# Side-chain replacements in a minibinder for a dinitrogenase cofactor biosynthesis protein

The target is a dinitrogenase iron-molybdenum cofactor biosynthesis domain-containing protein from Actinomycetes.

Target sequence: MIAGDTPVLVHNCGEEEVRDAIQSAYPERNVRTGGDVRRPDGTQWTDHDVYDDDFVCEVACGGGKGKVAQMEERILPSAGGRRVAIYGPNLKGSVVKGIENLGVPVFRDMDDLITWVGPKP

Starting binder: GEEEREIEDAFLRVDLLIASIKRLREMGEKKAPWYKTLRKILRKNLKRLKRLVKKHGSPYKDKAKEYEKIVKDILSQ

Here is the predicted structure of the unmutated complex.
Amino acid sequence: MIAGDTPVLVHNCGEEEVRDAIQSAYPERNVRTGGDVRRPDGTQWTDHDVYDDDFVCEVACGGGKGKVAQMEERILPSAGGRRVAIYGPNLKGSVVKGIENLGVPVFRDMDDLITWVGPKP
Amino acid sequence: GEEEREIEDAFLRVDLLIASIKRLREMGEKKAPWYKTLRKILRKNLKRLKRLVKKHGSPYKDKAKEYEKIVKDILSQ
């Protein structure tokens, strides 16, 4: 649904919920949302949905159209060597397979994601 | 223009990939599944960069040759 602002991506699929759940599970972490990765000229090249200094987790709202390319072309290159995962309860099977072929775990269940994140190293 | 931005983004992506690979090596994380993926992506992106620079016919040719040397050195390790 497009509500009064353009375009309203269905991206409010729980980035804050994911961040809050991980932070509650591991109070010692400093989990953030909306991490900018910038070009040398200061413009935004990409961002990271949920992250800290140990991991980057992409959050997928729907079936995951474009997520395999985004992971390969933007997220993995910019993660700075951090562990990378995607949380997407509704991801299509073909997208899951494509992401897993990149060596990136896919979580449909928040508890499984929280377990994967683990306590601060 | 847009062509220059695309080439500059390609150089940036290679820079980021090199940095990530070096960090993983420093951390001893060569067994991480994404380490192999980052190396594959780096090779793919070097090919893309070379193609973009050749098609554009721009002043980026010397920089691309330098990056090719760097990437080949990184991937040989």

All structures and outcomes here come from comparing computed predictions, and none is measured.

## Design 1: S20->N and T37->L

Binder S20, in helix 1, hydrogen-bonds to the backbone of target G80, and binder T37, in helix 2, to that of target L102. What happens with asparagine and leucine in their places?

Prediction: The modelled interaction gets much weaker than in the starting binder, which remains the baseline. N20 bonds to the backbone of target P77 and G80, while L37 touches target L102 and G103 without a hydrogen bond. Helix 2 loses other contacts, so the larger side chains may disturb its fit.

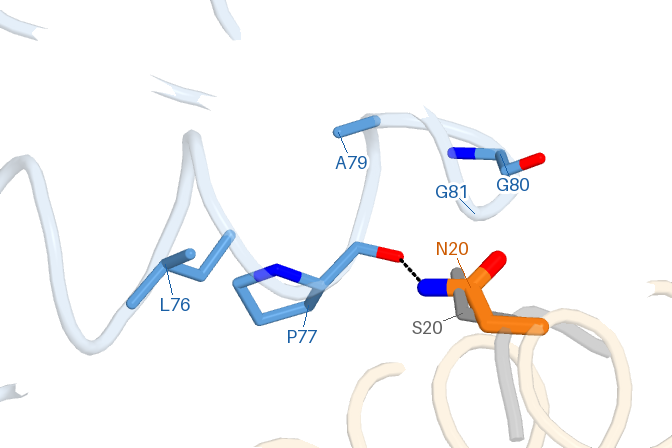
S20->N near target P77, G80 and G81, with the old side chain gray, the new one orange and target residues blue. Dashes in these pictures mark polar contacts in a single prediction; the text counts only contacts that most of the models share.

## Design 2: R5->N and K44->A

Binder R5 forms a salt bridge with target D41 but lies against the positive target R39. Binder K44 pairs with target E72. How does a binder without these charges fare?

Prediction: It is less likely to bind, by the model. Neither new residue keeps a stable contact, suggesting that the lost salt bridges outweigh any relief from repulsion.

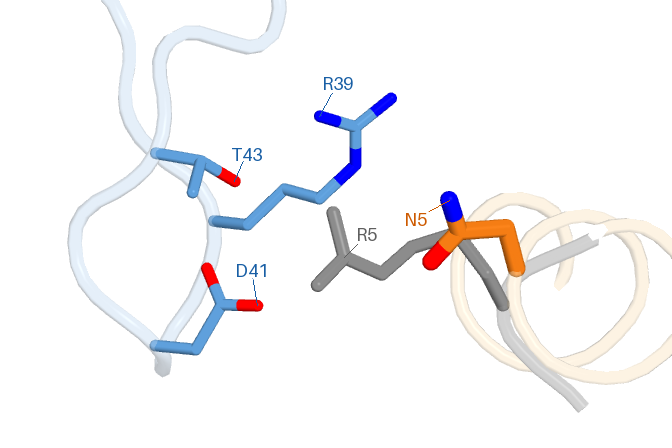
R5->N beside target R39, D41 and T43.

## Design 3: L17->M and T37->M

Binder L17 rests on target P77, and binder T37 bonds to the backbone of target L102. What does flexible methionine do at both sites?

Prediction: The modelled interaction is about unchanged, and the baseline stays. M17 still meets target P77, and M37 spreads over target N101, L102 and G103. Wider packing may offset the lost hydrogen bonding.

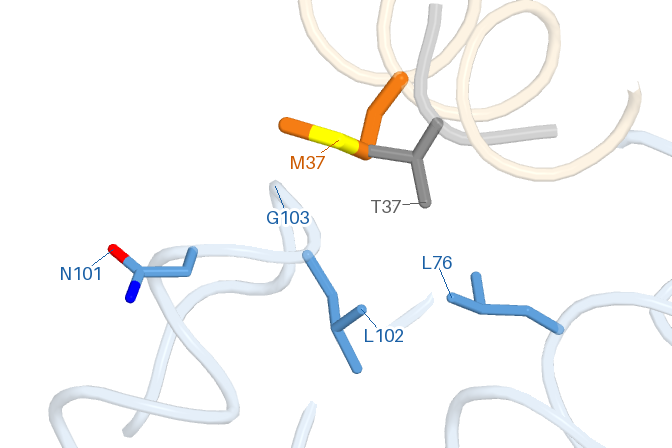
T37->M with target N101, L102 and G103.

## Design 4: L17->K and P33->V

Binder L17 covers target P77, while binder P33, in helix 2, touches target G103. How do lysine and valine compare?

Prediction: The calculation strongly disfavors them. The binder cannot be placed reliably, so there are no contacts to interpret. A charge against the nonpolar proline ring could be costly, as could reshaping helix 2.

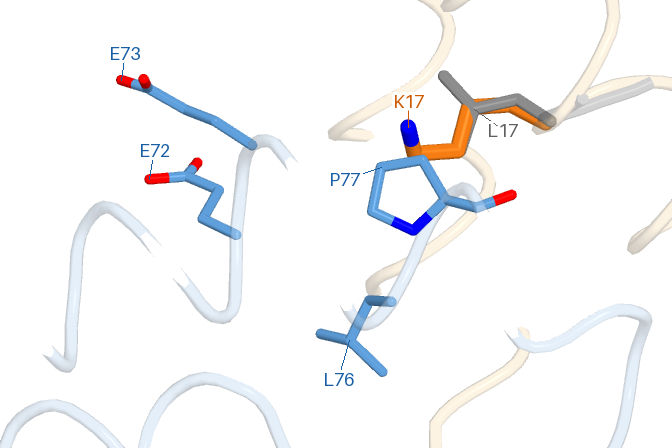
L17->K laid onto the baseline's pose, near target E73, L76 and P77.

## Design 5: I41->L and I74->V

Binder I41, in helix 2, lies against target E72 and L76. Binder I74, in helix 3, has no lasting target contact. Do these conservative replacements matter?

Prediction: By the model, binding is about as likely as before, and neither is kept. L41 reaches the same partners and V74 stays off the interface, consistent with an even exchange of nonpolar groups.

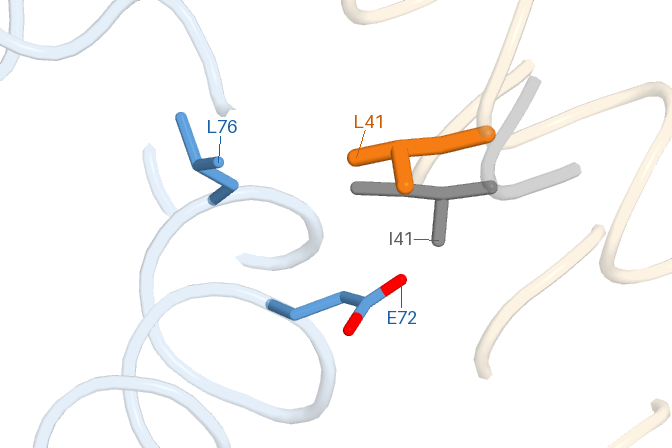
I41->L next to target E72 and L76.

## Design 6: S20->M and I41->M

Binder S20 bonds to the backbone of target G80, and binder I41 contacts target E72 and L76. What follows when both become methionine?

Prediction: The modelled interaction gets weaker. Both methionines reach target P77, but the serine's hydrogen bond disappears and binder L16, L24 and P33 lose contacts. Bulk at position 20 may hold helix 1 away from the target loop.

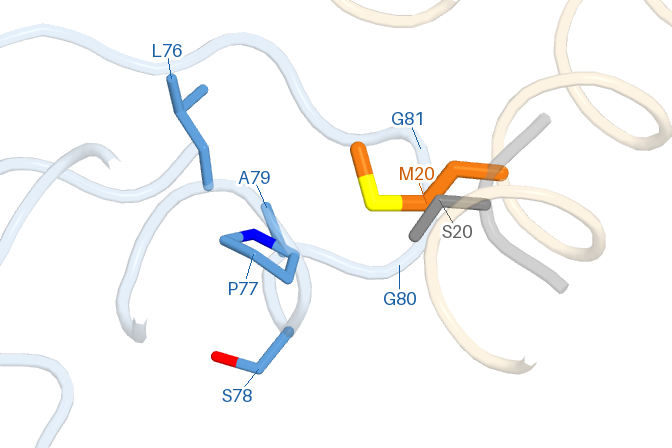
S20->M alongside target P77, G80 and G81.

## Design 7: R5->L, R23->H and L24->Y

Along helix 1, binder R5 pairs with target D41, while binder R23 and L24 touch target G80 and G81, respectively. What is the effect of a leucine and two aromatic rings here?

Prediction: This design is far less likely to bind, by the model. Y24 gains a hydrogen bond to the backbone of target G81, but L5 and H23 only graze the target. That bond probably cannot repay the lost salt bridge and packing.

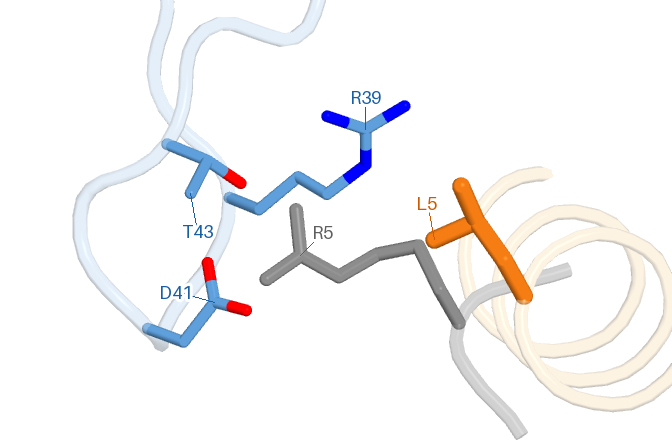
R5->L near target R39, D41 and T43.

## Design 8: R13->W and L17->M

Binder R13, in helix 1, lies across target W45 and P77 and bonds to the backbone of target E73. Binder L17 also meets target P77. How are tryptophan and methionine received?

Prediction: The pair is heavily disfavored by the calculation. W13 touches target W45, T46, R74, P77 and S78 but lacks the backbone bond. M17 keeps its contact and is tolerated in design 3, so the rigid, bulky ring is the likelier cause.

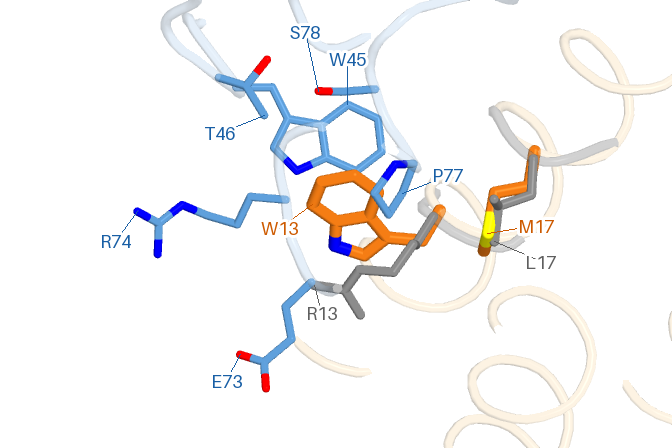
R13->W and L17->M with target W45, E73, R74 and P77.

## Design 9: W34->Q and I41->M

In helix 2, binder W34 leans on target R83, and binder I41 on target E72 and L76. What comes of glutamine and methionine here?

Prediction: The modelled interaction gets stronger, and both replacements enter the baseline. Q34 nestles against target L76 and V84 and hydrogen-bonds to the backbone of target R82 and V84. M41 adds contact with target P77. Glutamine's amide can both donate and accept hydrogen bonds, which plausibly suits this exposed backbone, though its contribution is not isolated.

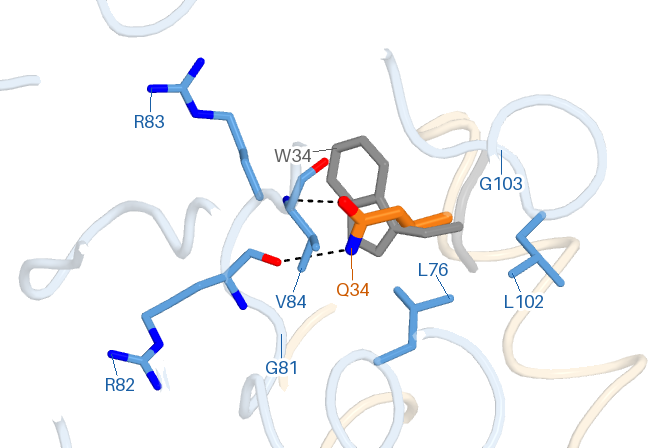
W34->Q among target L76, R82, R83 and V84.

## Design 10: L12->V and Q34->K

Binder L12, in helix 1, contacts target R39, P40 and W45, while binder Q34 bonds to target R82 and V84. How do valine and lysine perform?

Prediction: Binding becomes much less likely, by the model. V12 reaches only target W45, K34 bonds instead to the backbone of target G81, and binder T37 leaves target L102. Both shorter reach and loss of the amide may contribute.

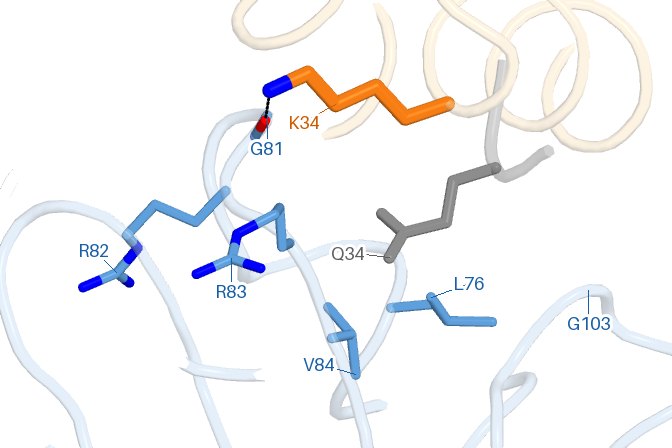
Q34->K near target G81, R82 and V84.

## Design 11: V14->L, L16->N and K50->M

Binder L16, in helix 1, sits against target W45, P77 and S78. Binder V14 and K50 have no regular target partners. What does replacing all three do?

Prediction: The modelled interaction weakens sharply. N16 only brushes the leucine's partners, and L14 and M50 remain out of contact. Lost nonpolar packing is a likely reason, although effects within the binder's fold are also possible.

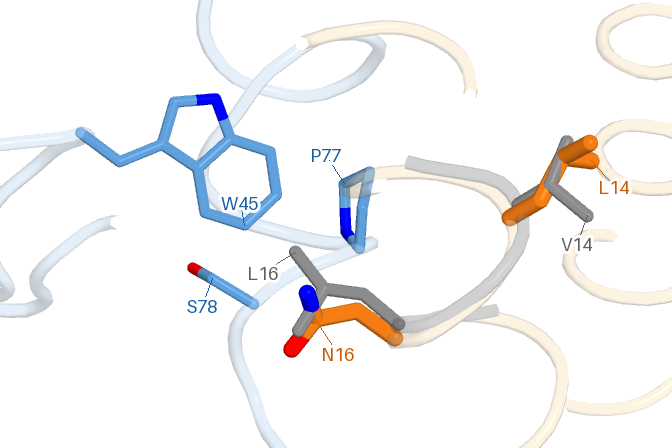
L16->N and V14->L, shown with target W45, P77 and S78.

## Design 12: R13->M and L17->N

Binder R13 contacts target W45, E73 and P77, close to the positive target R74. Binder L17 shares target P77. What if the first turns nonpolar and the second polar?

Prediction: The calculation disfavors this by a wide margin. M13 keeps the packing but loses the bond to the backbone of target E73, and N17 scarcely reaches target P77. As in design 4, that proline may need a nonpolar neighbor at binder position 17.

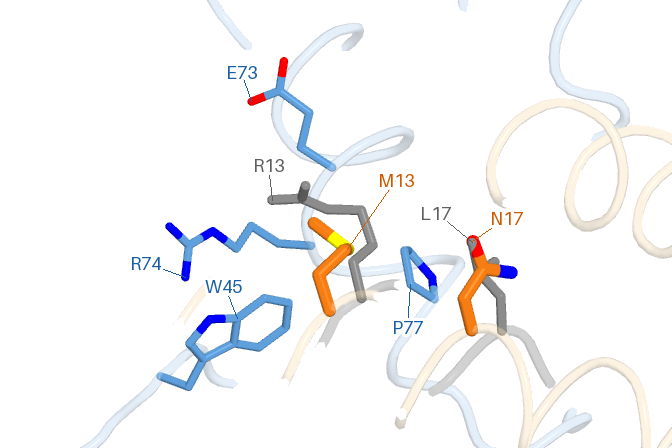
R13->M and L17->N beside target W45, E73 and P77.

## Design 13: D9->N, R13->Q and L16->M

Binder D9, in helix 1, forms salt bridges with target R39 and R74, and binder R13 and L16 both touch target W45 and P77. How do two neutral amides and a methionine compare?

Prediction: By the model, the design is much less likely to bind. N9 hydrogen-bonds to target R39 but forms no salt bridge. Q13 keeps the backbone bond to target E73 but leaves target P77, while M16 retains the leucine's partners. Lost charge pairing is one plausible cause.

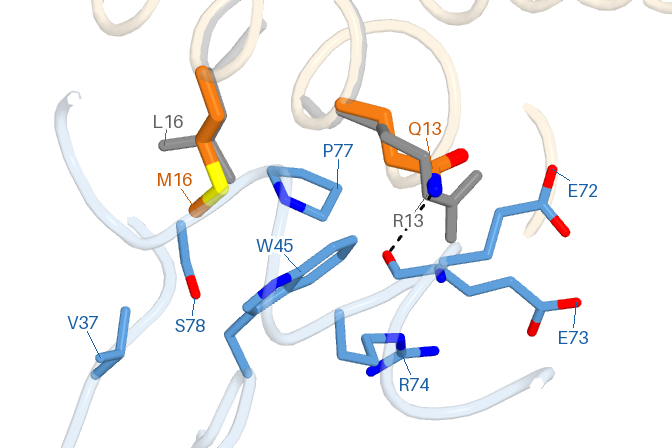
R13->Q and L16->M with target W45, E73, P77 and S78.

## Design 14: R13->K, L24->Q and L38->R

Binder R13 bonds to the backbone of target E73, near target R74. Binder L24 touches target G81, and binder L38, in helix 2, hardly reaches target L76. What do lysine, glutamine and arginine bring?

Prediction: The calculation favors the set, and all three join the baseline. K13 forms a salt bridge with target E73 and no longer crowds the like charge of target R74. Q24 stays on target G81, while R38 hydrogen-bonds to the backbone of target L76 and R82. Better charge placement and arginine's long reach may both help.

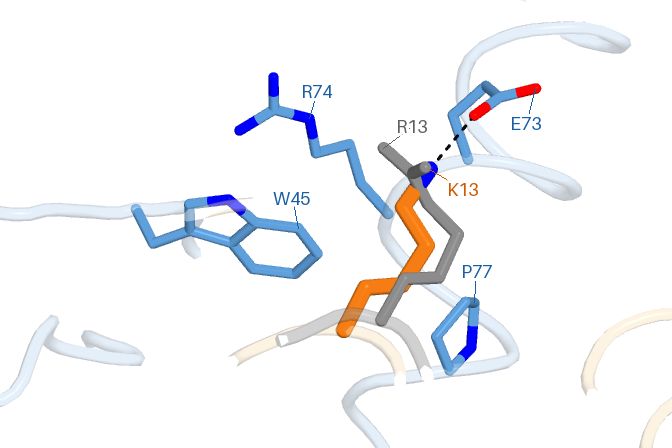
R13->K among target W45, E73, R74 and P77.

## Design 15: S20->A and Q24->A

Binder S20 now bonds to the backbone of target P77, G80 and G81, and binder Q24 rests on target G81. What happens when both shrink to alanine?

Prediction: The modelled interaction gets far weaker. A20 touches target G80 without hydrogen bonding, and A24 is almost clear of target G81. Trimming both together may leave this loop too loosely held.

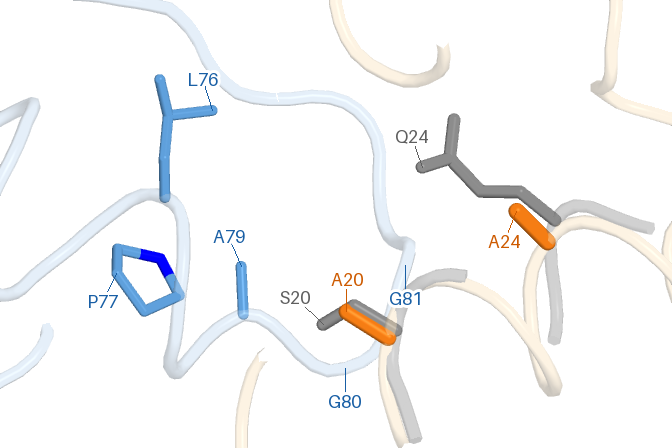
S20->A and Q24->A near target P77, G80 and G81.

## Design 16: D9->E and E29->S

Binder D9 pairs with target R39 and touches target W45. Binder E29, in a loop, skims target G81. How do a longer acid and a serine fare?

Prediction: They are strongly disfavored by the calculation. E9 keeps the salt bridge and the contact with target W45, while S29 has no stable partner. The contacts do not explain so large a change.

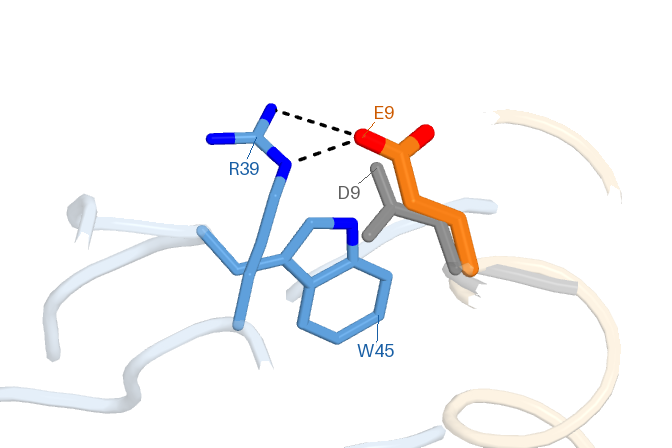
D9->E beside target R39 and W45.

## Design 17: L17->M, R23->G and M41->T

Binder L17 meets target P77, binder R23 meets target G81, and binder M41 lies on target E72 and L76. What results from methionine, glycine and threonine?

Prediction: Binding is far less likely, by the model. M17 holds its contact, but G23 and T41 make only glancing ones, and binder S20, Q24 and R38 lose contacts with target G81. Reduced packing and glycine's tendency to loosen helices are both possible reasons.

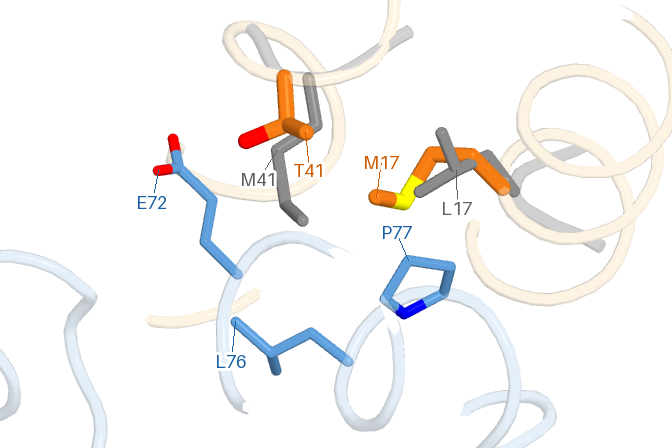
M41->T and L17->M with target E72, L76 and P77.

## Design 18: R5->E and K13->V

Binder R5 pairs with target D41 and bonds to target T43, beside target R39. Binder K13 pairs with target E73 and covers target W45 and P77. What does reversing one charge and removing the other do?

Prediction: The modelled interaction stays about level, and the baseline is retained. E5 makes no lasting contact, and V13 still touches target W45 and P77. These salt bridges appear dispensable here, which hints that losing binder K44 matters in design 2.

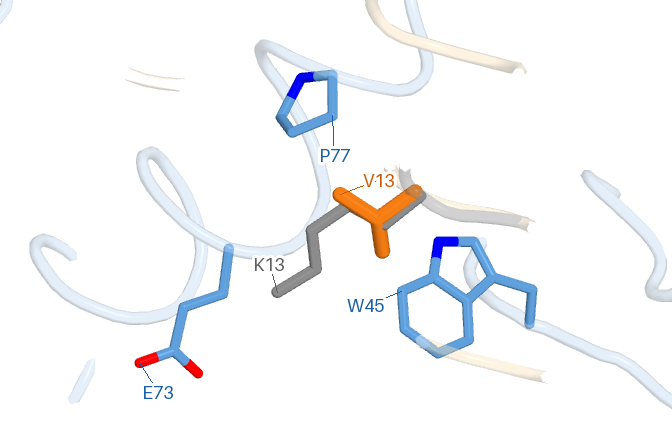
K13->V next to target W45, E73 and P77.

## Design 19: S20->A and M41->L

Binder S20 bonds to the backbone of target P77, G80 and G81, while binder M41 contacts target E72 and L76. How do alanine and leucine do together?

Prediction: The calculation favors them, and both are carried forward. A20 sits against target G80 without the hydrogen bonds, and L41 keeps the methionine's partners, so the contacts alone do not explain the gain. Alanine's preference for helices and leucine's lower flexibility may help. S20->A also appears in design 15, suggesting that the loss there involves Q24->A or the combination.

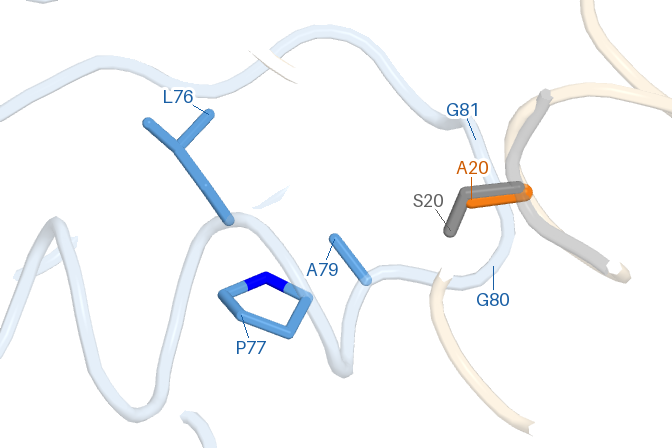
S20->A alongside target P77, G80 and G81.

## The resulting binder

Design 19 is the best overall and is far more likely to bind than the starting binder, by the model, with a confidently predicted interface. It carries R13->K, S20->A, L24->Q, W34->Q, L38->R and I41->L.

Final sequence: GEEEREIEDAFLKVDLLIAAIKRQREMGEKKAPQYKTRRKLLRKNLKRLKRLVKKHGSPYKDKAKEYEKIVKDILSQ

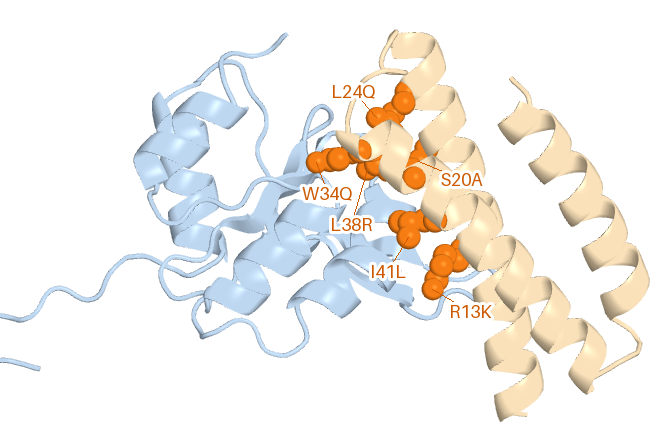
The whole final complex, with the target pale blue, the binder pale orange and side chains that differ from the start as orange spheres.

## What this target wants from a binder

Because replacements come in groups, preferences at single positions are inferences. On binder helix 1, the predictions favor aspartate at 9 facing target R39, and leucines at 12, 16 and 17 over the surface around target W45 and P77, with methionine tolerated at 17. Lysine at 13 covers the same surface and pairs with target E73, although valine is tolerated alongside R5->E. Against the target's G80 and G81 loop, the favored arrangement is a small residue at 20 with longer polar ones, arginine and glutamine, at 23 and 24.

On binder helix 2, the predictions favor side chains that hydrogen-bond to exposed backbone: glutamine at 34 for target V84 and G103, arginine at 38 for target L76 and R82, and, less strictly, threonine at 37 for target L102. Leucine or a similar nonpolar residue at 41 covers target L76, and lysine at 44 pairs with target E72.

The predictions argue against combinations that put polar residues at binder positions 16 or 17, add bulk at 20, place tryptophan at 13 or lysine at 34, replace the aspartate at 9, or shorten the side chains at 12, 23, 24 or 41.